User: The target is a DUF4031 domain-containing protein from Actinomycetota.

Target sequence: MTILIDEARWWFDGRKWCHMVSDVSYDELIAFADGLGIPRRGFQGDHYDIPQEYRPDMIAAGAVEVESRELLRRLRGAGLRLSPTERRARTAAAAKNDPD

Starting minibinder: SKAKAEEIARKLRAKIVAAYPGADSDDEANKLDIEVSPEEVPTFDSSEPQPGLLIQVDLPRYGILLDLRILEEVAGRESVDEIVDFVFEQVRAQ

The two are predicted to dock like this:
């Protein structure tokens, strides 16, 4: 079981953001994020986009810090990385299943 | 606008290919993959979907993964070049 999180580097909507993934399963990732109060709409199909201000809570709960290239490598190595088209389809399905 | 989304994708691809050696590779694991889609988009702080633009950029060789959801009220007011430049800045930040 491993939840991975990278450095918050990119800006959008007045915030810095990082990525969070599981290298085991999407269900593990979703359960981890839900348990920490991250809205499901942060789920982007194979990862969460996490605002910088939430990053310390993820790490405190067990997320392991890695560089972005390693995060993507491990996501792909676990068979969980999706194309943009696939991510878009999955985020539509996830939004229907857990609107808050 | 569909035409605007297509123009954004073309210009963004050209900028990234120019700036990132190997981005035009046909290797599935490392290729540049860009999609720009008109969508009903929720934001992080609001679950109510609104019309918008989803801009997605993958360039794994450089650790780049981006899914930006820009509301139509913003995307409709900005030029193609302004949107491309903003997105490119976020690609470069990674």
């Amino acid at each position: 079981m491993t939840i991975l999180i990278d450095e918050a580097r990119w800006w959008f909507d007045g915030r810095k953001w990082c990525h969070m993934v599981s290298d085991v399963s999407y269900d593990e990732l979703i359960a981890f994020a839900d348990g920490l109060g991250i809205p499901r709409r942060g789920f982007q199909g194979d990862h969460y986009d996490i605002p910088q201000e939430y990053r310390p809570d993820m790490i405190a709960a067990g997320a392991v810090e890695v560089e972005s290239r390693e995060l993507l490598r491990r996501l792909r190595g676990a068979g969980l990385r999706l194309s943009p088209t696939e991510r878009r389809a999955r985020t539509a399905a996830a939004a229907k299943n857990d609107p808050d | 606008s569909k035409a605007k989304a297509e123009e954004i994708a073309r210009k963004l691809r050209a900028k990234i290919v120019a700036a990132y050696p190997g981005a035009d590779s046909d290797d599935e694991a490392n290729k540049l993959d860009i999609e720009v889609s008109p969508e009903e988009v929720p934001t992080f702080d609001s679950s109510e979907p609104q019309p918008g633009l989803l801009i997605q950029v993958d360039l794994p060789r450089y650790g780049i993964l981006l899914d930006l959801r820009i509301l139509e009220e913003v995307a409709g007011r900005e030029s193609v070049d302004e949107i491309v430049d903003f997105v490119f800045e976020q690609v470069r930040a990674q």

Model: All structures here are modeled, so every effect on binding is predicted rather than measured.

User: What does Gly63→Glu do to the binder?

Model: This candidate is expected to be a much weaker binder, so the start remains the baseline. Gly63, in the third strand, only grazes the target's Ser68, Arg69 and Leu72. With glutamate, no reliable complex emerges; a charge beside that leucine may be costly.

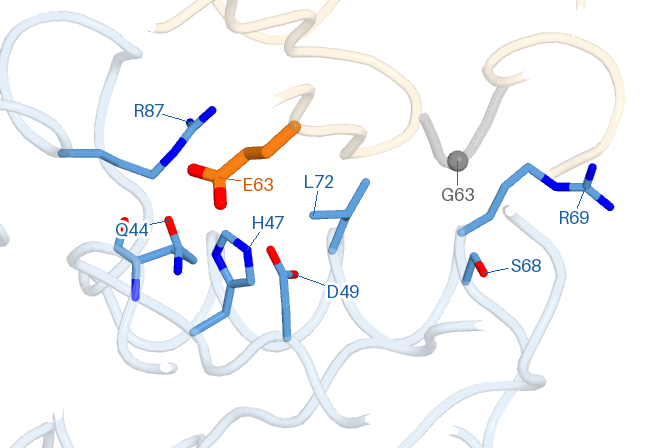
Gly63→Glu overlaid on the earlier pose, with the old residue gray, the new orange, and target residues including Ser68, Arg69 and Leu72 blue. Here and below, any dashes link polar atoms that lie close in one sampled model; the description keeps to bonds found in a majority of the models.

User: What about Phe44→Tyr with Ser47→Pro?

Model: The pair is expected to make a stronger binder and joins the baseline. Tyr44 keeps phenylalanine's packing against target Trp17, Pro39, Gly42 and Pro51 and its backbone hydrogen bond to target Arg41, while trading Ile38 and Tyr54 for Arg15. Pro47 still rests against target Arg41 and adds Asp100. Proline may stiffen the loop carrying both edits, but their effects cannot be separated.

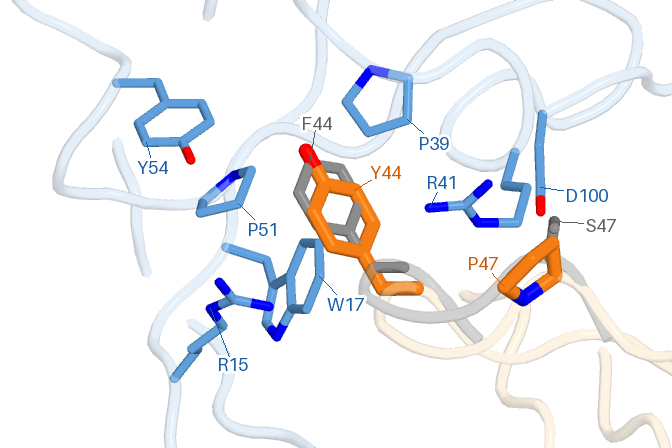
Phe44→Tyr and Ser47→Pro with target Arg15, Trp17, Arg41 and Asp100.

User: And Leu54→Phe with Tyr62→Pro?

Model: A much weaker binder is expected, and the baseline stays. Leu54, in the second strand, lies against target Arg88, while loop residue Tyr62 brushes target Arg69. The candidate cannot be placed reliably, perhaps because the ring crowds the site or proline distorts the loop.

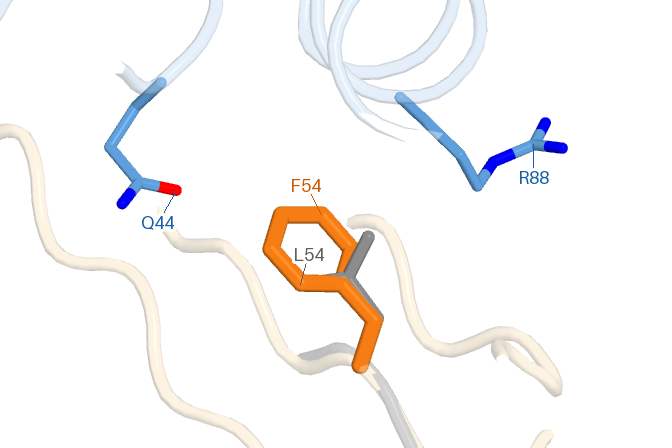
Leu54→Phe overlaid on the earlier pose, with target Gln44 and Arg88.

User: How do Tyr62→Ala and Leu68→Lys fare?

Model: They are expected to give a far weaker binder and are dropped. Leu68, in the third strand, nestles against target Trp10 and Phe12, whereas Tyr62 makes little contact. No dependable arrangement remains. Lysine may suit that aromatic patch poorly, though losing tyrosine could also matter.

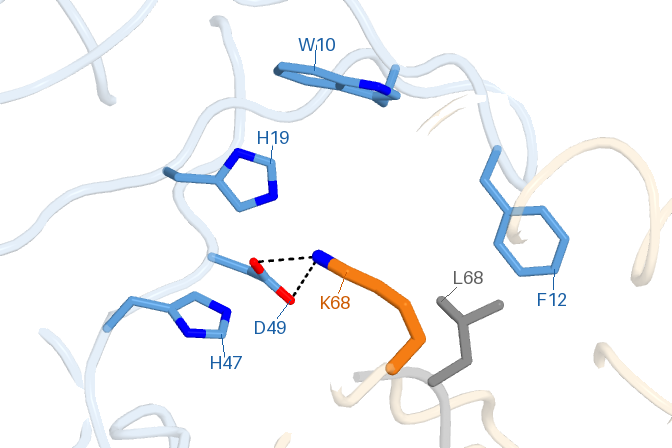
Leu68→Lys with target Trp10, Phe12 and His19.

User: What about Glu35→Tyr with Tyr44→Phe?

Model: This is expected to be a much weaker binder, so neither edit stays. Glu35, in the first strand, hydrogen-bonds to target Thr85 and pairs with Arg88; the candidate's contacts are uncertain. Since the starting binder accommodates Phe44, losing the acid is the likelier cause.

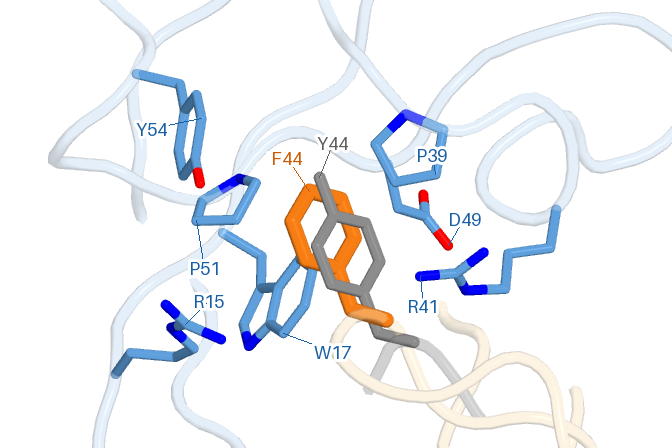
Tyr44→Phe with target Trp17, Pro39 and Pro51.

User: And Val41→Arg?

Model: The candidate is expected to be a stronger binder and becomes the baseline. Valine, in the first strand, has no lasting target contact. The longer arginine hydrogen-bonds to the target's Arg88 backbone and Thr91, and lies against Thr91 and Ala92. That reach apparently outweighs losing the salt bridge between binder Glu39 and target Arg88.

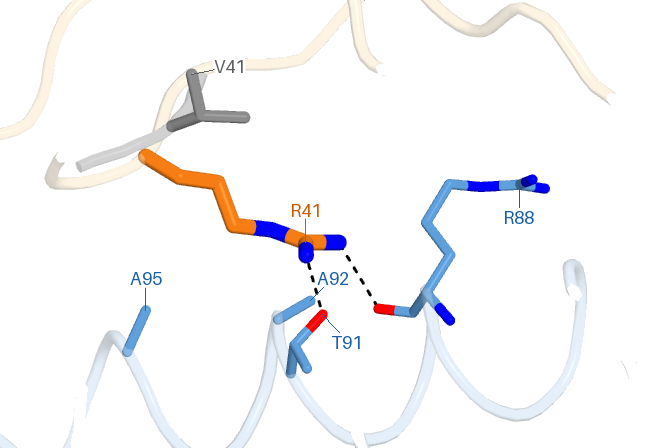
Val41→Arg with target Arg88, Thr91 and Ala92.

User: What happens with Asp45→Ser and Pro47→Ser?

Model: The expectation is a much weaker binder, leaving the baseline unchanged. Asp45 forms a salt bridge with target Arg15, despite the like-charged Asp13 nearby. Serine loses that bridge, both serines merely skim target Arg41, and binder Ile70 leaves target Phe12. The loop may lose both anchoring and rigidity.

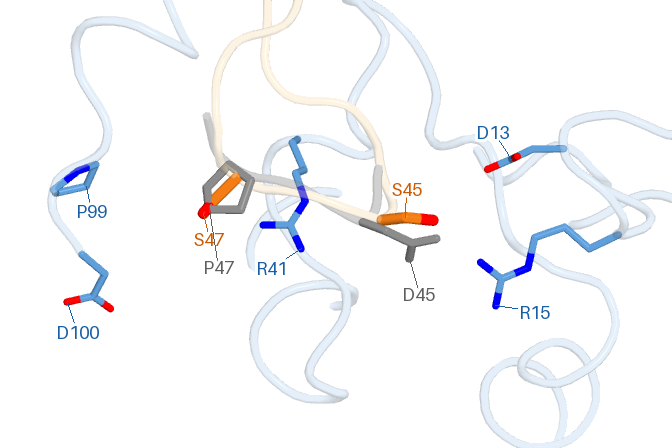
Asp45→Ser and Pro47→Ser with target Asp13, Arg15 and Arg41.

User: How about Glu35→Arg with Asp67→Ser?

Model: This pair is expected to yield a far weaker binder and is set aside. Glu35 and third-strand Asp67 form salt bridges with target Arg88 and Arg87, respectively. The candidate has no convincing placement, plausibly because it removes both acids and brings positive charge toward those arginines.

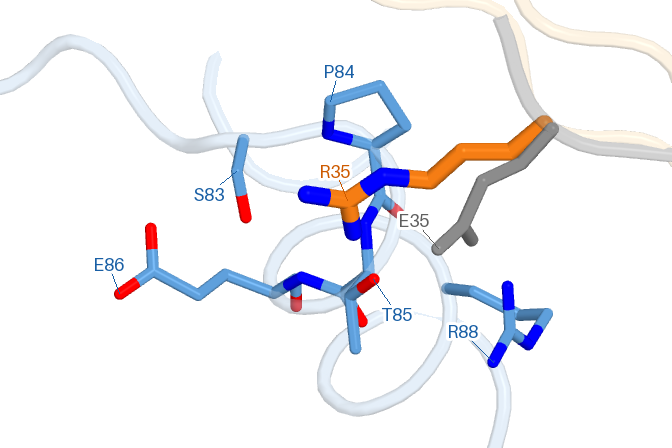
Glu35→Arg overlaid on the earlier pose, with target Pro84, Thr85 and Arg88.

User: And Gly63→Tyr with Arg69→Phe?

Model: A stronger binder is expected, and both edits enter the baseline. Tyr63 packs against target Arg69 and Leu72, which glycine hardly reaches. Binder position 69 gives up hydrogen bonds to target Gln44 and Thr91 for a glancing contact with Phe12. Elsewhere, binder Glu39 regains its salt bridge and Tyr44 meets target Tyr54, while binder Arg41 loses target Thr91. Tyrosine's added surface may explain the gain, but neither edit is tested alone.

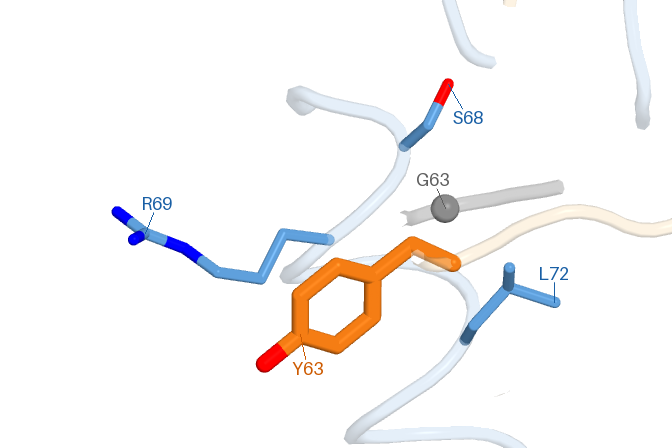
Gly63→Tyr with target Ser68, Arg69 and Leu72.

User: What do Gln56→Lys and Tyr63→Gly do?

Model: They are expected to produce a much weaker binder, so the baseline holds. Gln56, in the second strand, hydrogen-bonds to the target's Pro84 backbone and Arg88. Lysine keeps the packing there but loses both bonds and approaches the positive Arg87. Glycine also surrenders tyrosine's packing, so both edits may contribute.

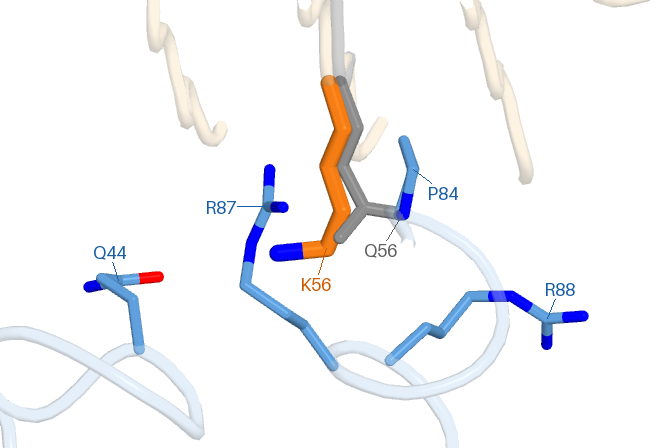
Gln56→Lys with target Pro84, Arg87 and Arg88.

User: And Ser37→Ala with Gln56→Lys?

Model: This too is expected to be a far weaker binder and is discarded. First-strand Ser37 has only a faint contact with target Arg88 to lose. Lys56 again lacks glutamine's hydrogen bonds and sits near target Arg87. Binder Asp33 gains a salt bridge to target Arg88, but binder Glu39 loses its own, and Glu35 lets go of target Pro84 and Thr85.

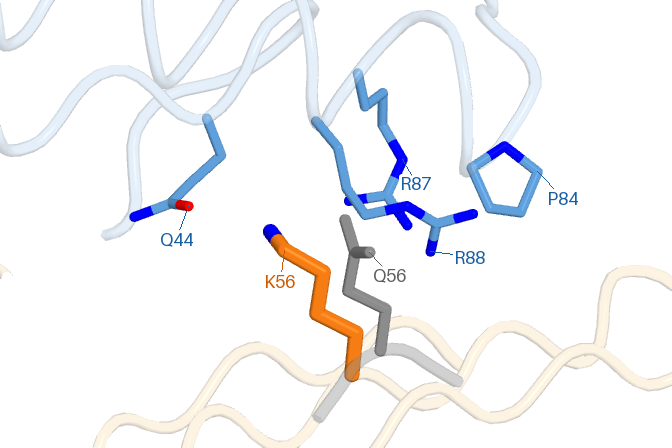
Gln56→Lys with target Gln44, Pro84, Arg87 and Arg88.

User: What about Glu78→Gln?

Model: A much weaker binder is expected, so Glu78 stays. Neither residue at this loop position consistently touches the target, and the contacts do not explain the result.

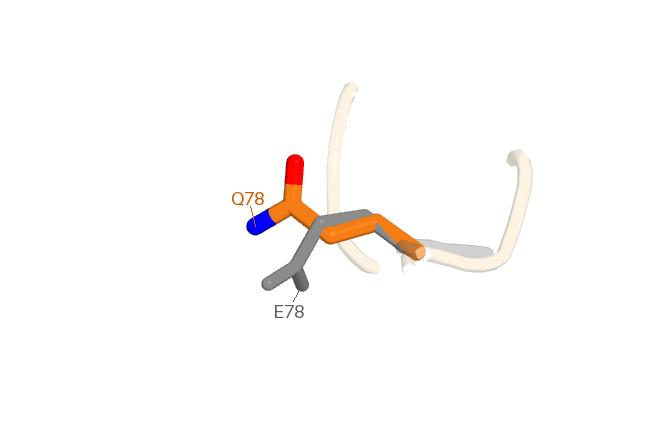
Glu78→Gln, with no target residue close enough to draw.

User: And Arg61→Ala?

Model: It is expected to make a much weaker binder and is not kept. This loop position has no stable target contact before or after. Binder Arg41 regains packing against target Thr91, which leaves the decline unexplained.

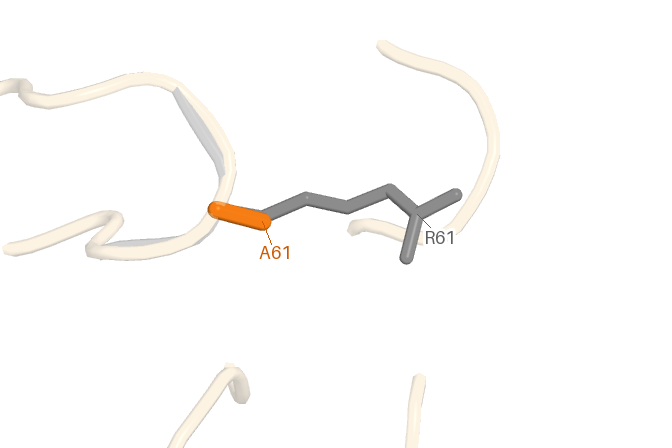
Arg61→Ala, with no target residue near enough to show.

User: How does Asp67→Ile fare?

Model: The candidate is expected to be a far weaker binder, so Asp67 remains. Aspartate rests against target Gln44 and pairs with Arg87. Isoleucine cannot form that salt bridge, which may be why no trustworthy complex appears.

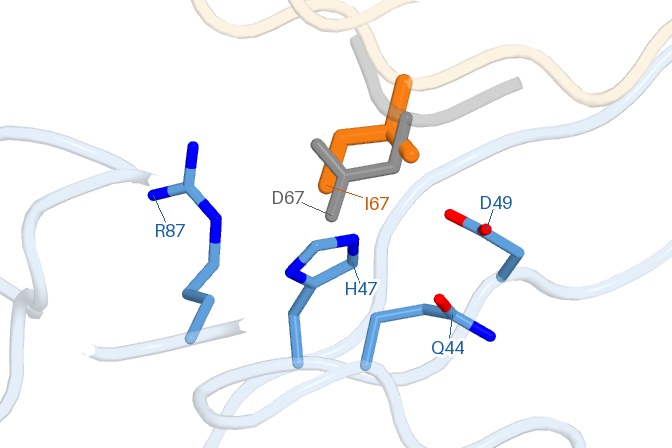
Asp67→Ile with target Gln44, Asp49 and Arg87.

User: What about Gln56→Lys alone?

Model: Even alone, it is expected to give a much weaker binder, and the baseline stands. Its contacts are uncertain here, but the earlier Lys56 models suggest a cause: lost hydrogen bonds and repulsion from target Arg87.

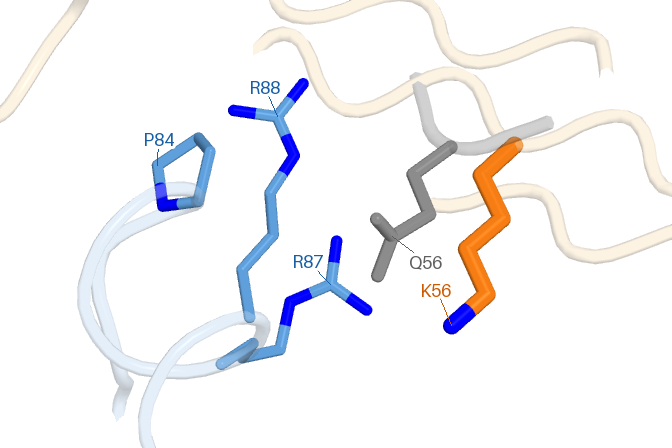
Gln56→Lys beside target Pro84, Arg87 and Arg88.

User: And Gln56→Lys with Glu78→Gln?

Model: A far weaker binder is expected, and neither edit is adopted. The pair replaces the hydrogen-bonding Gln56 and an acid away from the interface, leaving no reliable placement. That agrees with each edit's separate result.

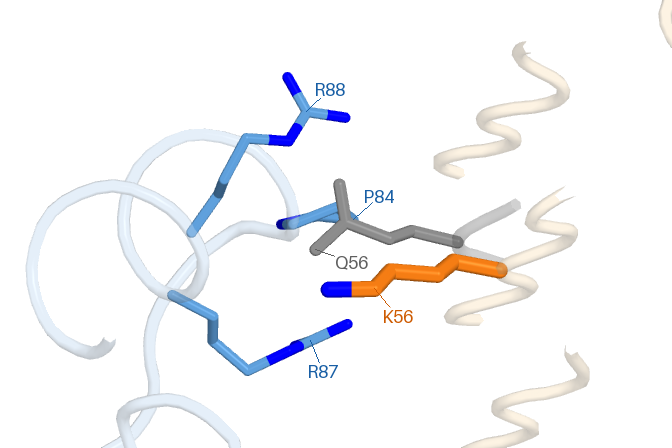
Gln56→Lys near target Pro84, Arg87 and Arg88.

User: Which design comes out best, and what does this target want?

Model: The best carries Val41→Arg, Phe44→Tyr, Ser47→Pro, Gly63→Tyr and Arg69→Phe. It is expected to be a much stronger binder than the start, with a confidently modeled interface.

Its sequence: SKAKAEEIARKLRAKIVAAYPGADSDDEANKLDIEVSPEERPTYDSPEPQPGLLIQVDLPRYYILLDLFILEEVAGRESVDEIVDFVFEQVRAQ

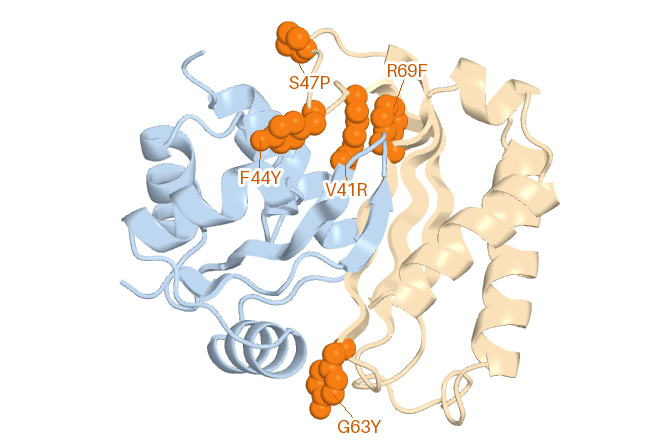
The whole final complex, target pale blue and binder pale orange, with side chains that differ from the start as orange spheres.

The predictions favor acids at binder positions 35, 39, 58 and 67, facing the target's Arg81, Arg87 and Arg88, with a neutral, hydrogen-bonding glutamine at binder position 56. A long polar side chain suits position 41, whose arginine ends up bonding to target Gln44.

They also favor an aromatic ring at binder position 44 against target Trp17 and Pro51, in a loop retaining Asp45 and Pro47. In the preferred design, binder Tyr63 and Leu65 cover target Leu72, while the binder's hydrophobic Leu66, Leu68, Ile70 and Phe86 meet the target's Trp10 and Phe12 patch.

On the binder, the predictions argue against lysine at 56, glutamate at 63 and isoleucine at 67, and, less directly, against replacing Glu35 or putting charge at 68. They favor keeping Arg61 and Glu78, even though neither steadily contacts the target.